# Refining a minibinder against a type IV secretion system protein

The target is a type IV secretion system protein from Enterobacterales, possibly a single domain of it. Its site is a largely helical surface with a hydrophobic center and a polar rim.

Target sequence: MPVKLTRDQTSYGDEIDKFWLTQYVIHRESYDFYSVQVDYTAVGLMSTPNVAESYQSKFKGRNGLDKVLGDSETTRVKINSVILDKPHGVATIRFTTVRRVRSNPVDDQPQRWIAIMGYEYKSLAMNAEQRYVNPLGFRVTSYRVNPEVN

Starting 74-residue minibinder: MSDDDYLLEFLANFIKYLRKFEDAEEAKKAVKAFKKVIKEEFGEFVDKKFIDFVFKILDEYLEKVEKREKKKKQ

A model of the two together, with the target as the first chain:
């Protein structure tokens, strides 16, 4: 059932934009076998096709990340800061990943990253799943991640 | 699936996000922004009594953040 159209706009303000940007980075950059299906779906629903493809390709085929790793490790994400350029729909997000291999008693060393993201909110005919996951029509239009240089 | 259910899921995700706030002023800004969006995007589809219930839940979480901040400063 197509249910609701959102409105086209660049921003819902600092707090709403930070919420959606934060959720996206966590979905896209974390790994947990027991949530991977949910994360994969969320990233797909919140991305333009090109942005989604680079992520989705990691899970394709017998060498897909979820097939290779299973529950042998996790990667957790902590958001350190979010800086917005709301008029242009661009954000800089600094975040930390912590990998844990199940057979290892301690976490790996944290790694720090910078994401530069383009984003928008689009008026879309949404099915029930899209409304559940993405009620405002949030969509990432560009996504680049690099190690934070110190 | 009702519009109430979509709003409850949005609320649940926002509450998880709120739990990470330690600064009461930042939490207050976030709650205010969410209430505004809820009115704008759900107000025509969800009964006002249910929206008021959701707002009460948000206010209760904000109070918890405020109490935690006061304890740390004492």
């Amino acid at each position: 059932m197509p249910v609701k159209l959102t409105r086209d706009q660049t921003s819902y303000g600092d707090e709403i934009d930070k919420f959606w940007l934060t959720q996206y980075v966590i979905h896209r950059e974390s790994y947990d076998f027991y949530s991977v299906q949910v994360d994969y779906t969320a990233v797909g629903l919140m991305s333009t096709p090109n942005v989604a493809e680079s992520y989705q390709s990691k899970f394709k085929g017998r060498n897909g990340l979820d097939k290779v790793l299973g529950d042998s490790e996790t990667t957790r994400v902590k958001i350190n800061s979010v800086i917005l350029d709301k008029p242009h729909g661009v954000a800089t997000i600094r975040f930390t990943t912590v990998r844990r291999v199940r057979s290892n008693p301690v976490d790996d060393q944290p790694q720090r990253w910078i994401a530069i993201m383009g984003y928008e909110y689009k008026s879309l005919a949404m099915n029930a799943e899209q409304r559940y996951v993405n009620p405002l029509g949030f969509r990432v239009t560009s996504y680049r991640v690099n190690p934070e240089v110190n | 699936m009702s519009d109430d259910d979509y709003l409850l899921e949005f609320l649940a995700n926002f509450i998880k996000y709120l739990r990470k706030f330690e600064d009461a002023e930042e939490a207050k800004k976030a709650v205010k922004a969410f209430k505004k969006v809820i009115k704008e995007e759900f107000g025509e589809f969800v009964d006002k009594k249910f929206i008021d219930f959701v707002f009460k839940i948000l206010d209760e979480y904000l109070e918890k953040v405020e109490k935690r901040e006061k304890k740390k400063k004492q």

The binder's first helix covers target Phe19, Trp20, Tyr132 and Pro135, while its second lies against target Tyr12, Glu15, Ile16 and Leu136. Each design makes replacements in the incumbent, the best binder so far. All structures and binding effects here come from computation, not from experiment.

## N13R+F45V

Binder Asn13, in the first helix, touches target Phe19, and the loop residue Phe45 rests against target Lys4. The design ranks better and becomes the incumbent. Arg13 hydrogen-bonds to the backbone of target Val133, while Val45 makes no lasting contact. Arginine's reach may explain the gain, although neither replacement is tested alone.

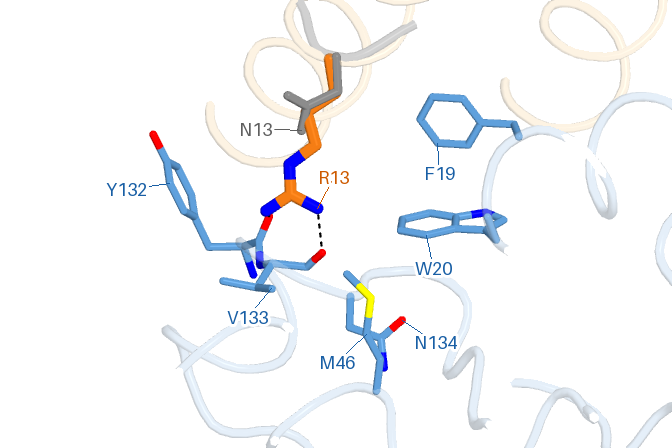
N13R, with the old side chain gray, the new one orange, and target residues including Phe19 and Val133 blue. In every panel, a dashed line is a polar contact in that particular model; the text goes by what most predictions agree on, which may be fewer bonds.

## E9H+A33F

In the incumbent, Glu9 hydrogen-bonds to target Tyr132, and Ala33 sits against target Glu15 and Ile16. This design ranks far worse, and no reliable complex emerges. A phenyl ring may not fit where a methyl group sat.

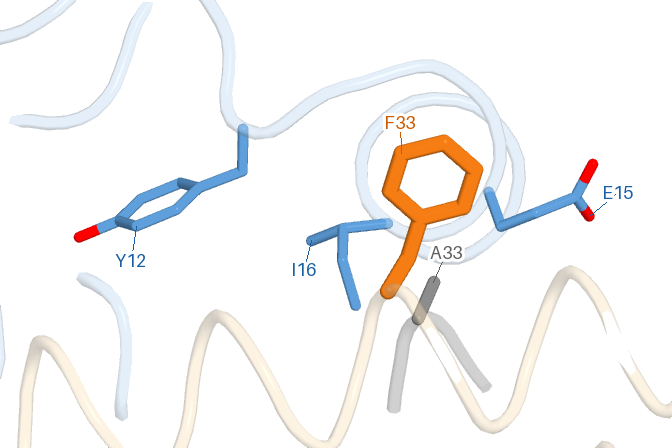
A33F beside target Tyr12, Glu15 and Ile16.

## R13F+E41I

Binder Arg13 bonds to target Val133. Binder Glu41 forms a salt bridge with target Lys4 and a hydrogen bond with target Tyr12. A much weaker binder is expected. Its placement is uncertain, but neither hydrophobic side chain could supply those polar links.

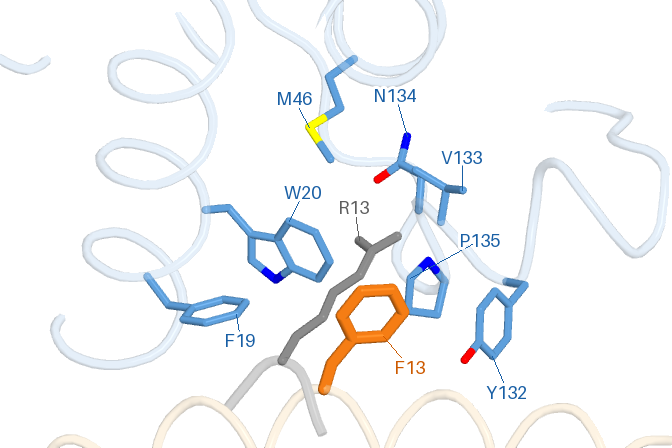
R13F near target Phe19, Trp20 and Val133.

## Y6R+E40H

Binder Tyr6 lies across target Ala128, Arg131 and Tyr132, whereas Glu40 has no consistent partner. The pair ranks far worse, with no dependable binding geometry. Trading an aromatic ring for a positive charge beside target Arg131 is the likelier cause.

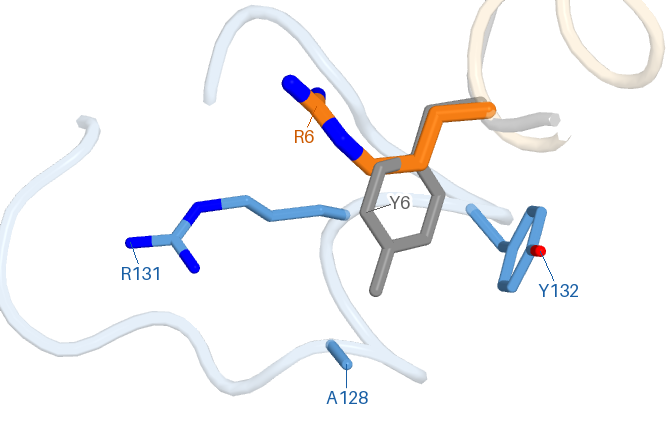
Y6R beside target Ala128, Arg131 and Tyr132.

## R13S+E41A

Small residues replace binder Arg13, which reaches target Val133, and Glu41, which reaches target Lys4, Tyr12 and Leu136. The result ranks far worse and cannot be placed reliably. Both side chains are probably too short to keep those contacts.

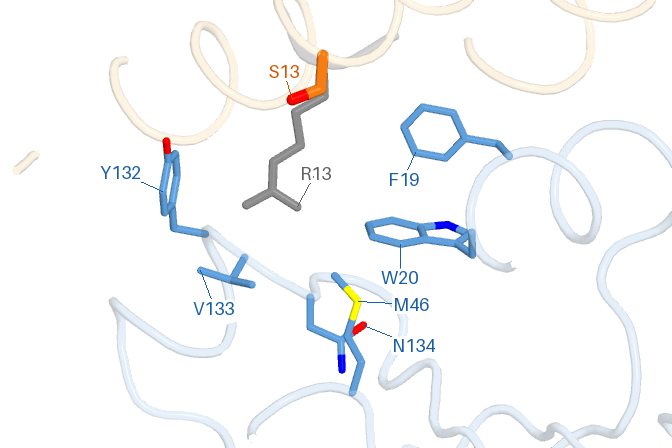
R13S near target Phe19, Trp20 and Val133.

## R13K+A30N

Binder Arg13 bonds to the target backbone, and Ala30 only grazes target Glu15. The design ranks about the same, so the incumbent stays. Lys13 keeps the bond to target Val133 and touches target Phe19, while Asn30 meets target Glu15 as binder Lys29 leaves it. Another long, positive donor apparently serves at position 13.

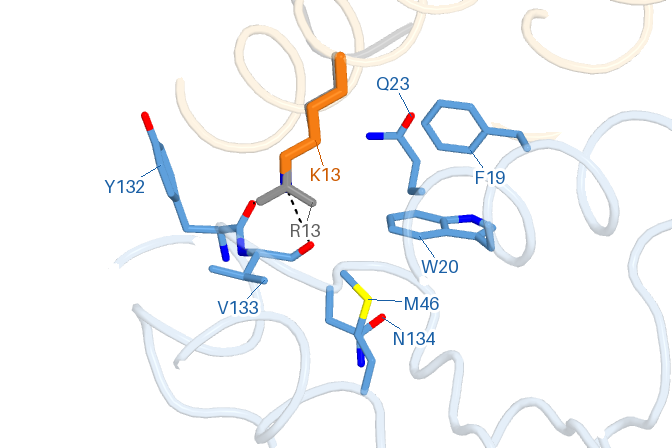
R13K near target Phe19, Gln23 and Val133.

## R13Q+Y17L

Binder Arg13 contacts target Val133, and Tyr17, one turn along, covers target Phe19 and Thr22. This design is expected to be a far weaker binder and has no clear docking position. Lost reach and charge at 13, or lost aromatic surface at 17, could be responsible.

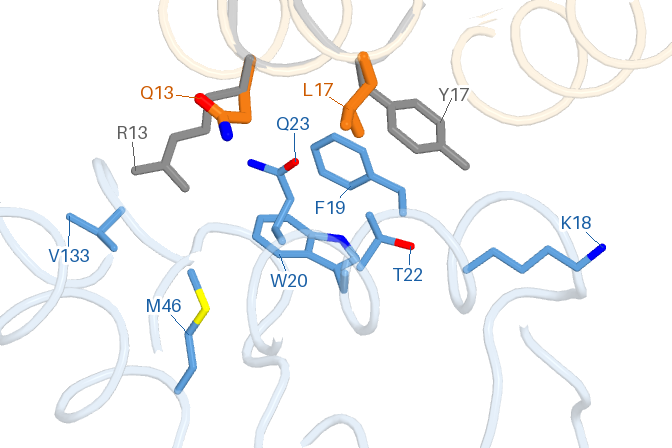
R13Q+Y17L laid onto the incumbent's pose, near target Phe19, Thr22 and Val133.

## Y17M+A30G

Methionine replaces binder Tyr17 over target Phe19 and Thr22, and glycine replaces Ala30 at the edge of target Glu15. The combination ranks far worse, leaving the interface undefined. Methionine lacks a flat ring, and glycine may loosen the second helix.

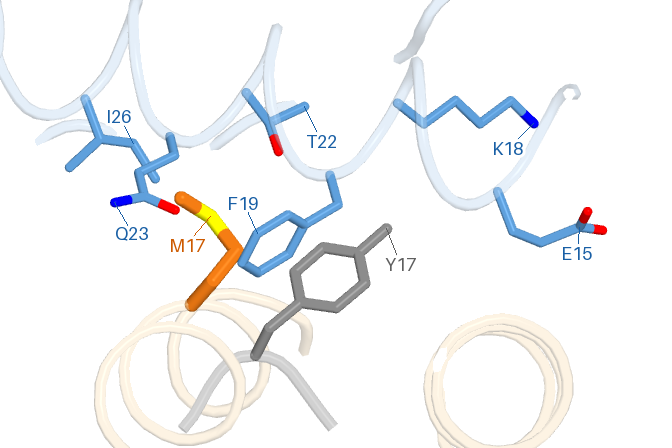
Y17M beside target Lys18, Phe19 and Thr22.

## F10Y+Y17F

Binder Phe10 nestles among target Phe19, Trp20, Pro135 and Leu136, while Tyr17 touches target Phe19 and Thr22. Adding one hydroxyl and removing another yields a design that ranks far worse, without a trustworthy complex. Burying a polar group at position 10 may be costly, though Phe17 could contribute.

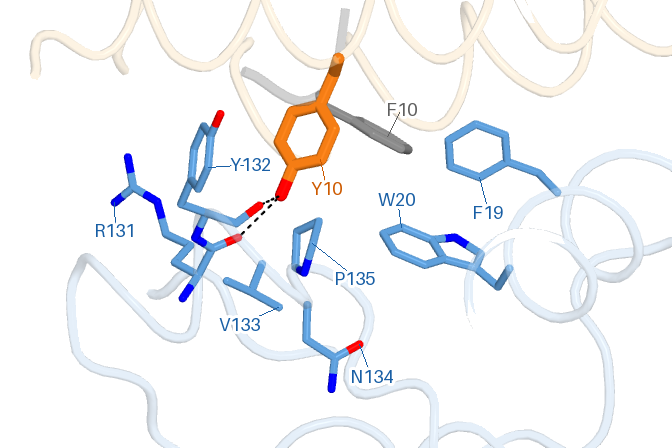
F10Y among target Phe19, Trp20 and Pro135.

## E9L+E41D

Binder Glu9 bonds to target Tyr132, and Glu41 to target Lys4 and Tyr12. The design is expected to be a much weaker binder. Leu9 touches target Tyr132 without a hydrogen bond, and Asp41 keeps target Tyr12 but loses Lys4 and Leu136. These losses seem to outweigh a new contact between binder Val37 and target Tyr12.

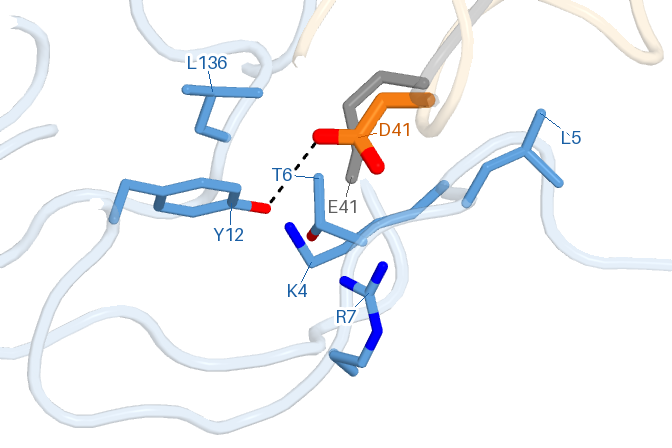
E41D near target Lys4, Tyr12 and Leu136.

## M1I+E9L

Binder Met1 and Glu9 both lean on target Tyr132. With both replaced, the design ranks far worse. Ile1 loses steady contact, and Leu9 again offers packing alone. The poor showing of both Leu9 designs suggests that the hydrogen bond matters.

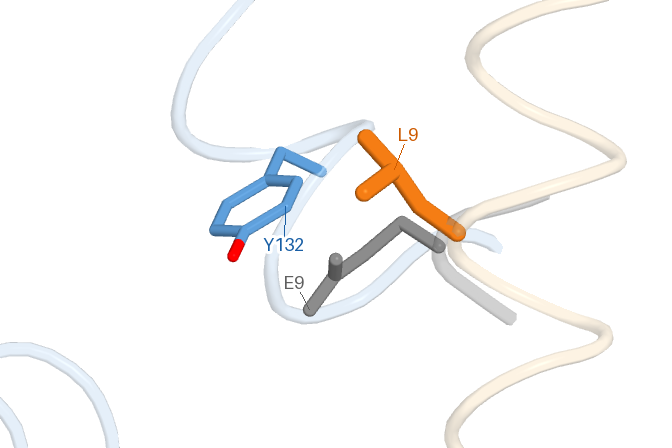
E9L beside target Tyr132.

## F10L+R13E

Binder Phe10 occupies the site's hydrophobic center, and Arg13 bonds to target Val133. A far weaker binder is expected. Leu10 retains target Trp20 and Pro135 but loses Phe19 and Leu136, while Glu13 merely touches target Phe19. The salt bridge from binder Asp3 to target Arg131 also disappears. Leucine probably underfills the center, and glutamate cannot replace arginine as a donor.

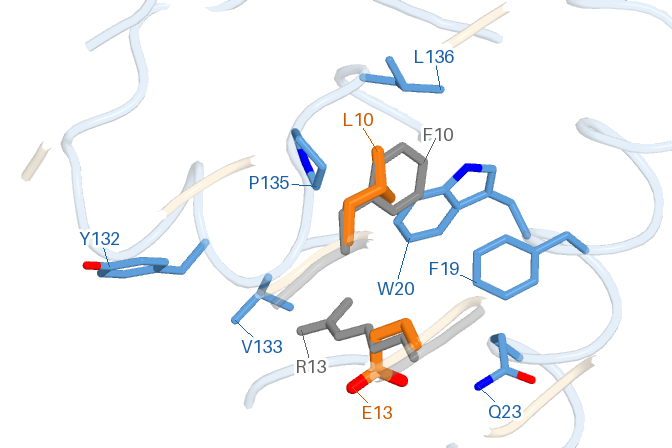
F10L+R13E among target Phe19, Trp20, Val133 and Pro135.

## K29R+F34H

In the binder's second helix, Lys29 touches target Glu15 and Phe34 brushes target Ile16. The design ranks far worse. Yet Arg29 gains a salt bridge to target Glu15, and His34 meets target Ile16 and Phe19, although binder Tyr17 loses target Thr22. The contacts do not readily explain so large a drop; partly burying a polar histidine might.

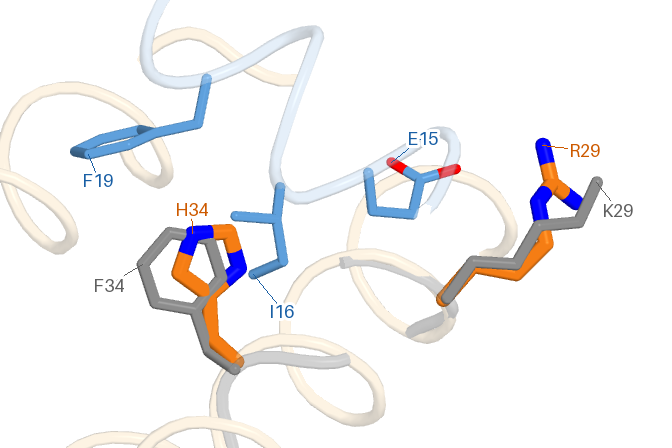
K29R+F34H beside target Glu15, Ile16 and Phe19.

## F10Y+V37K

Binder Phe10 sits against target Phe19, Trp20, Pro135 and Leu136, and Val37 against target Ile16 and Leu136. This pairing ranks far worse and gives no convincing arrangement. Both replacements push polar groups toward hydrophobic surface, where shedding water is probably costly.

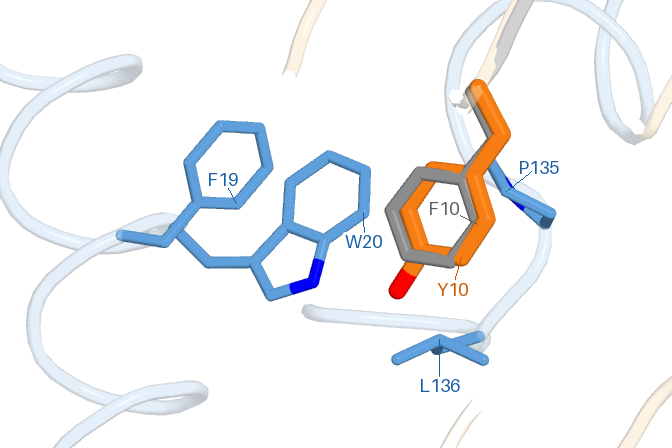
F10Y laid onto the incumbent's pose, among target Phe19, Trp20, Pro135 and Leu136.

## E9N+F14I

Binder Glu9 hydrogen-bonds to target Tyr132, and Phe14 rests on target Phe19. The design is expected to be a stronger binder and becomes the incumbent. Asn9 bonds to both the side chain and the backbone of target Tyr132, while Ile14 stays on target Phe19. Binder Arg13 also gains a bond to target Gln23, and Val37 reaches target Tyr12. An amide that both donates and accepts may suit position 9, though Ile14 could share the credit.

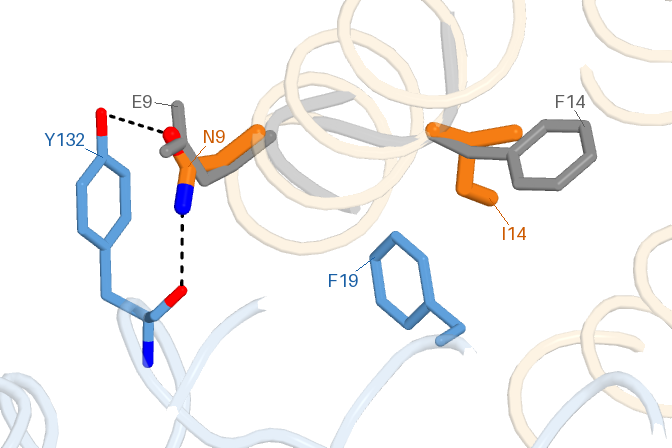
E9N+F14I beside target Phe19 and Tyr132.

## I14Q+F34T

In the incumbent, Ile14 touches target Phe19, and Phe34 now lies against target Ile16 and Phe19. The new design ranks far worse, and its binding mode is unresolved. The polar replacements probably break up the hydrophobic cover over target Phe19.

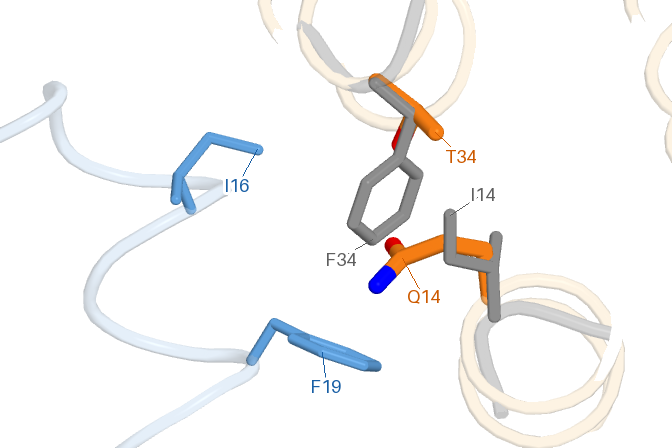
I14Q+F34T laid onto the incumbent's pose, beside target Ile16 and Phe19.

## M1H+F42W

Binder Met1 touches target Tyr132, while Phe42, in the second helix, only skims target Pro135. This design ranks better and takes over as incumbent. His1 keeps the contact with target Tyr132, Trp42 settles against target Pro135, and binder Arg13 gains target Trp20. The larger indole plausibly fills a gap, but its effect cannot be separated from that of His1.

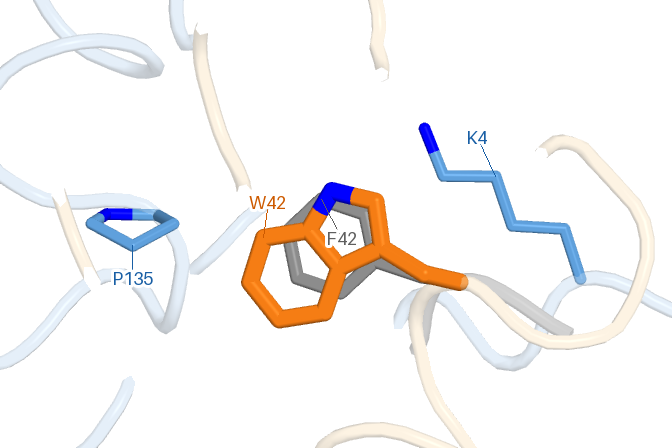
F42W near target Lys4 and Pro135.

## M1H+E9N+N13R+F14I+F42W+F45V

The best design overall carries these six replacements. It ranks far better than the start, and its interface is predicted with confidence.

Final sequence: HSDDDYLLNFLARIIKYLRKFEDAEEAKKAVKAFKKVIKEEWGEVVDKKFIDFVFKILDEYLEKVEKREKKKKQ

Some contacts differ in this final model. Binder Arg13 hydrogen-bonds to target Gln23 and His27 instead of Val133, and the starting salt bridges to target Lys4 and Arg131 are absent.

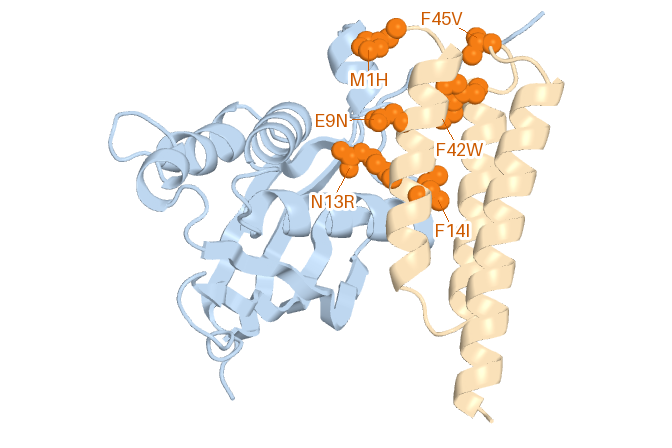
The final complex, with the target pale blue, the binder pale orange, and side chains that differ from the start as orange spheres.

## What the target wants from a binder

Because replacements come in pairs, preferences at single positions are inferences. The predictions favor a hydrophobic center on the binder: Phe10 against target Phe19, Trp20 and Pro135, with Ile14, Tyr17, Phe34 and Val37 covering the patch around target Phe19 and Ile16. Rings flank it, with binder Tyr6 at target Tyr132 and binder Trp42 at target Pro135.

Around that center, they favor well-placed hydrogen bonds: asparagine at binder position 9 for target Tyr132, a long, positive donor at 13, and glutamate at 41 for target Tyr12.

They disfavor designs with polar groups at binder positions 10, 14, 34 or 37, bulk at 33, leucine at 9, or loss of the rings at 6, 10 and 17. Even a conservative replacement deserves caution where it may bury a hydroxyl or shorten a side chain that must reach its partner.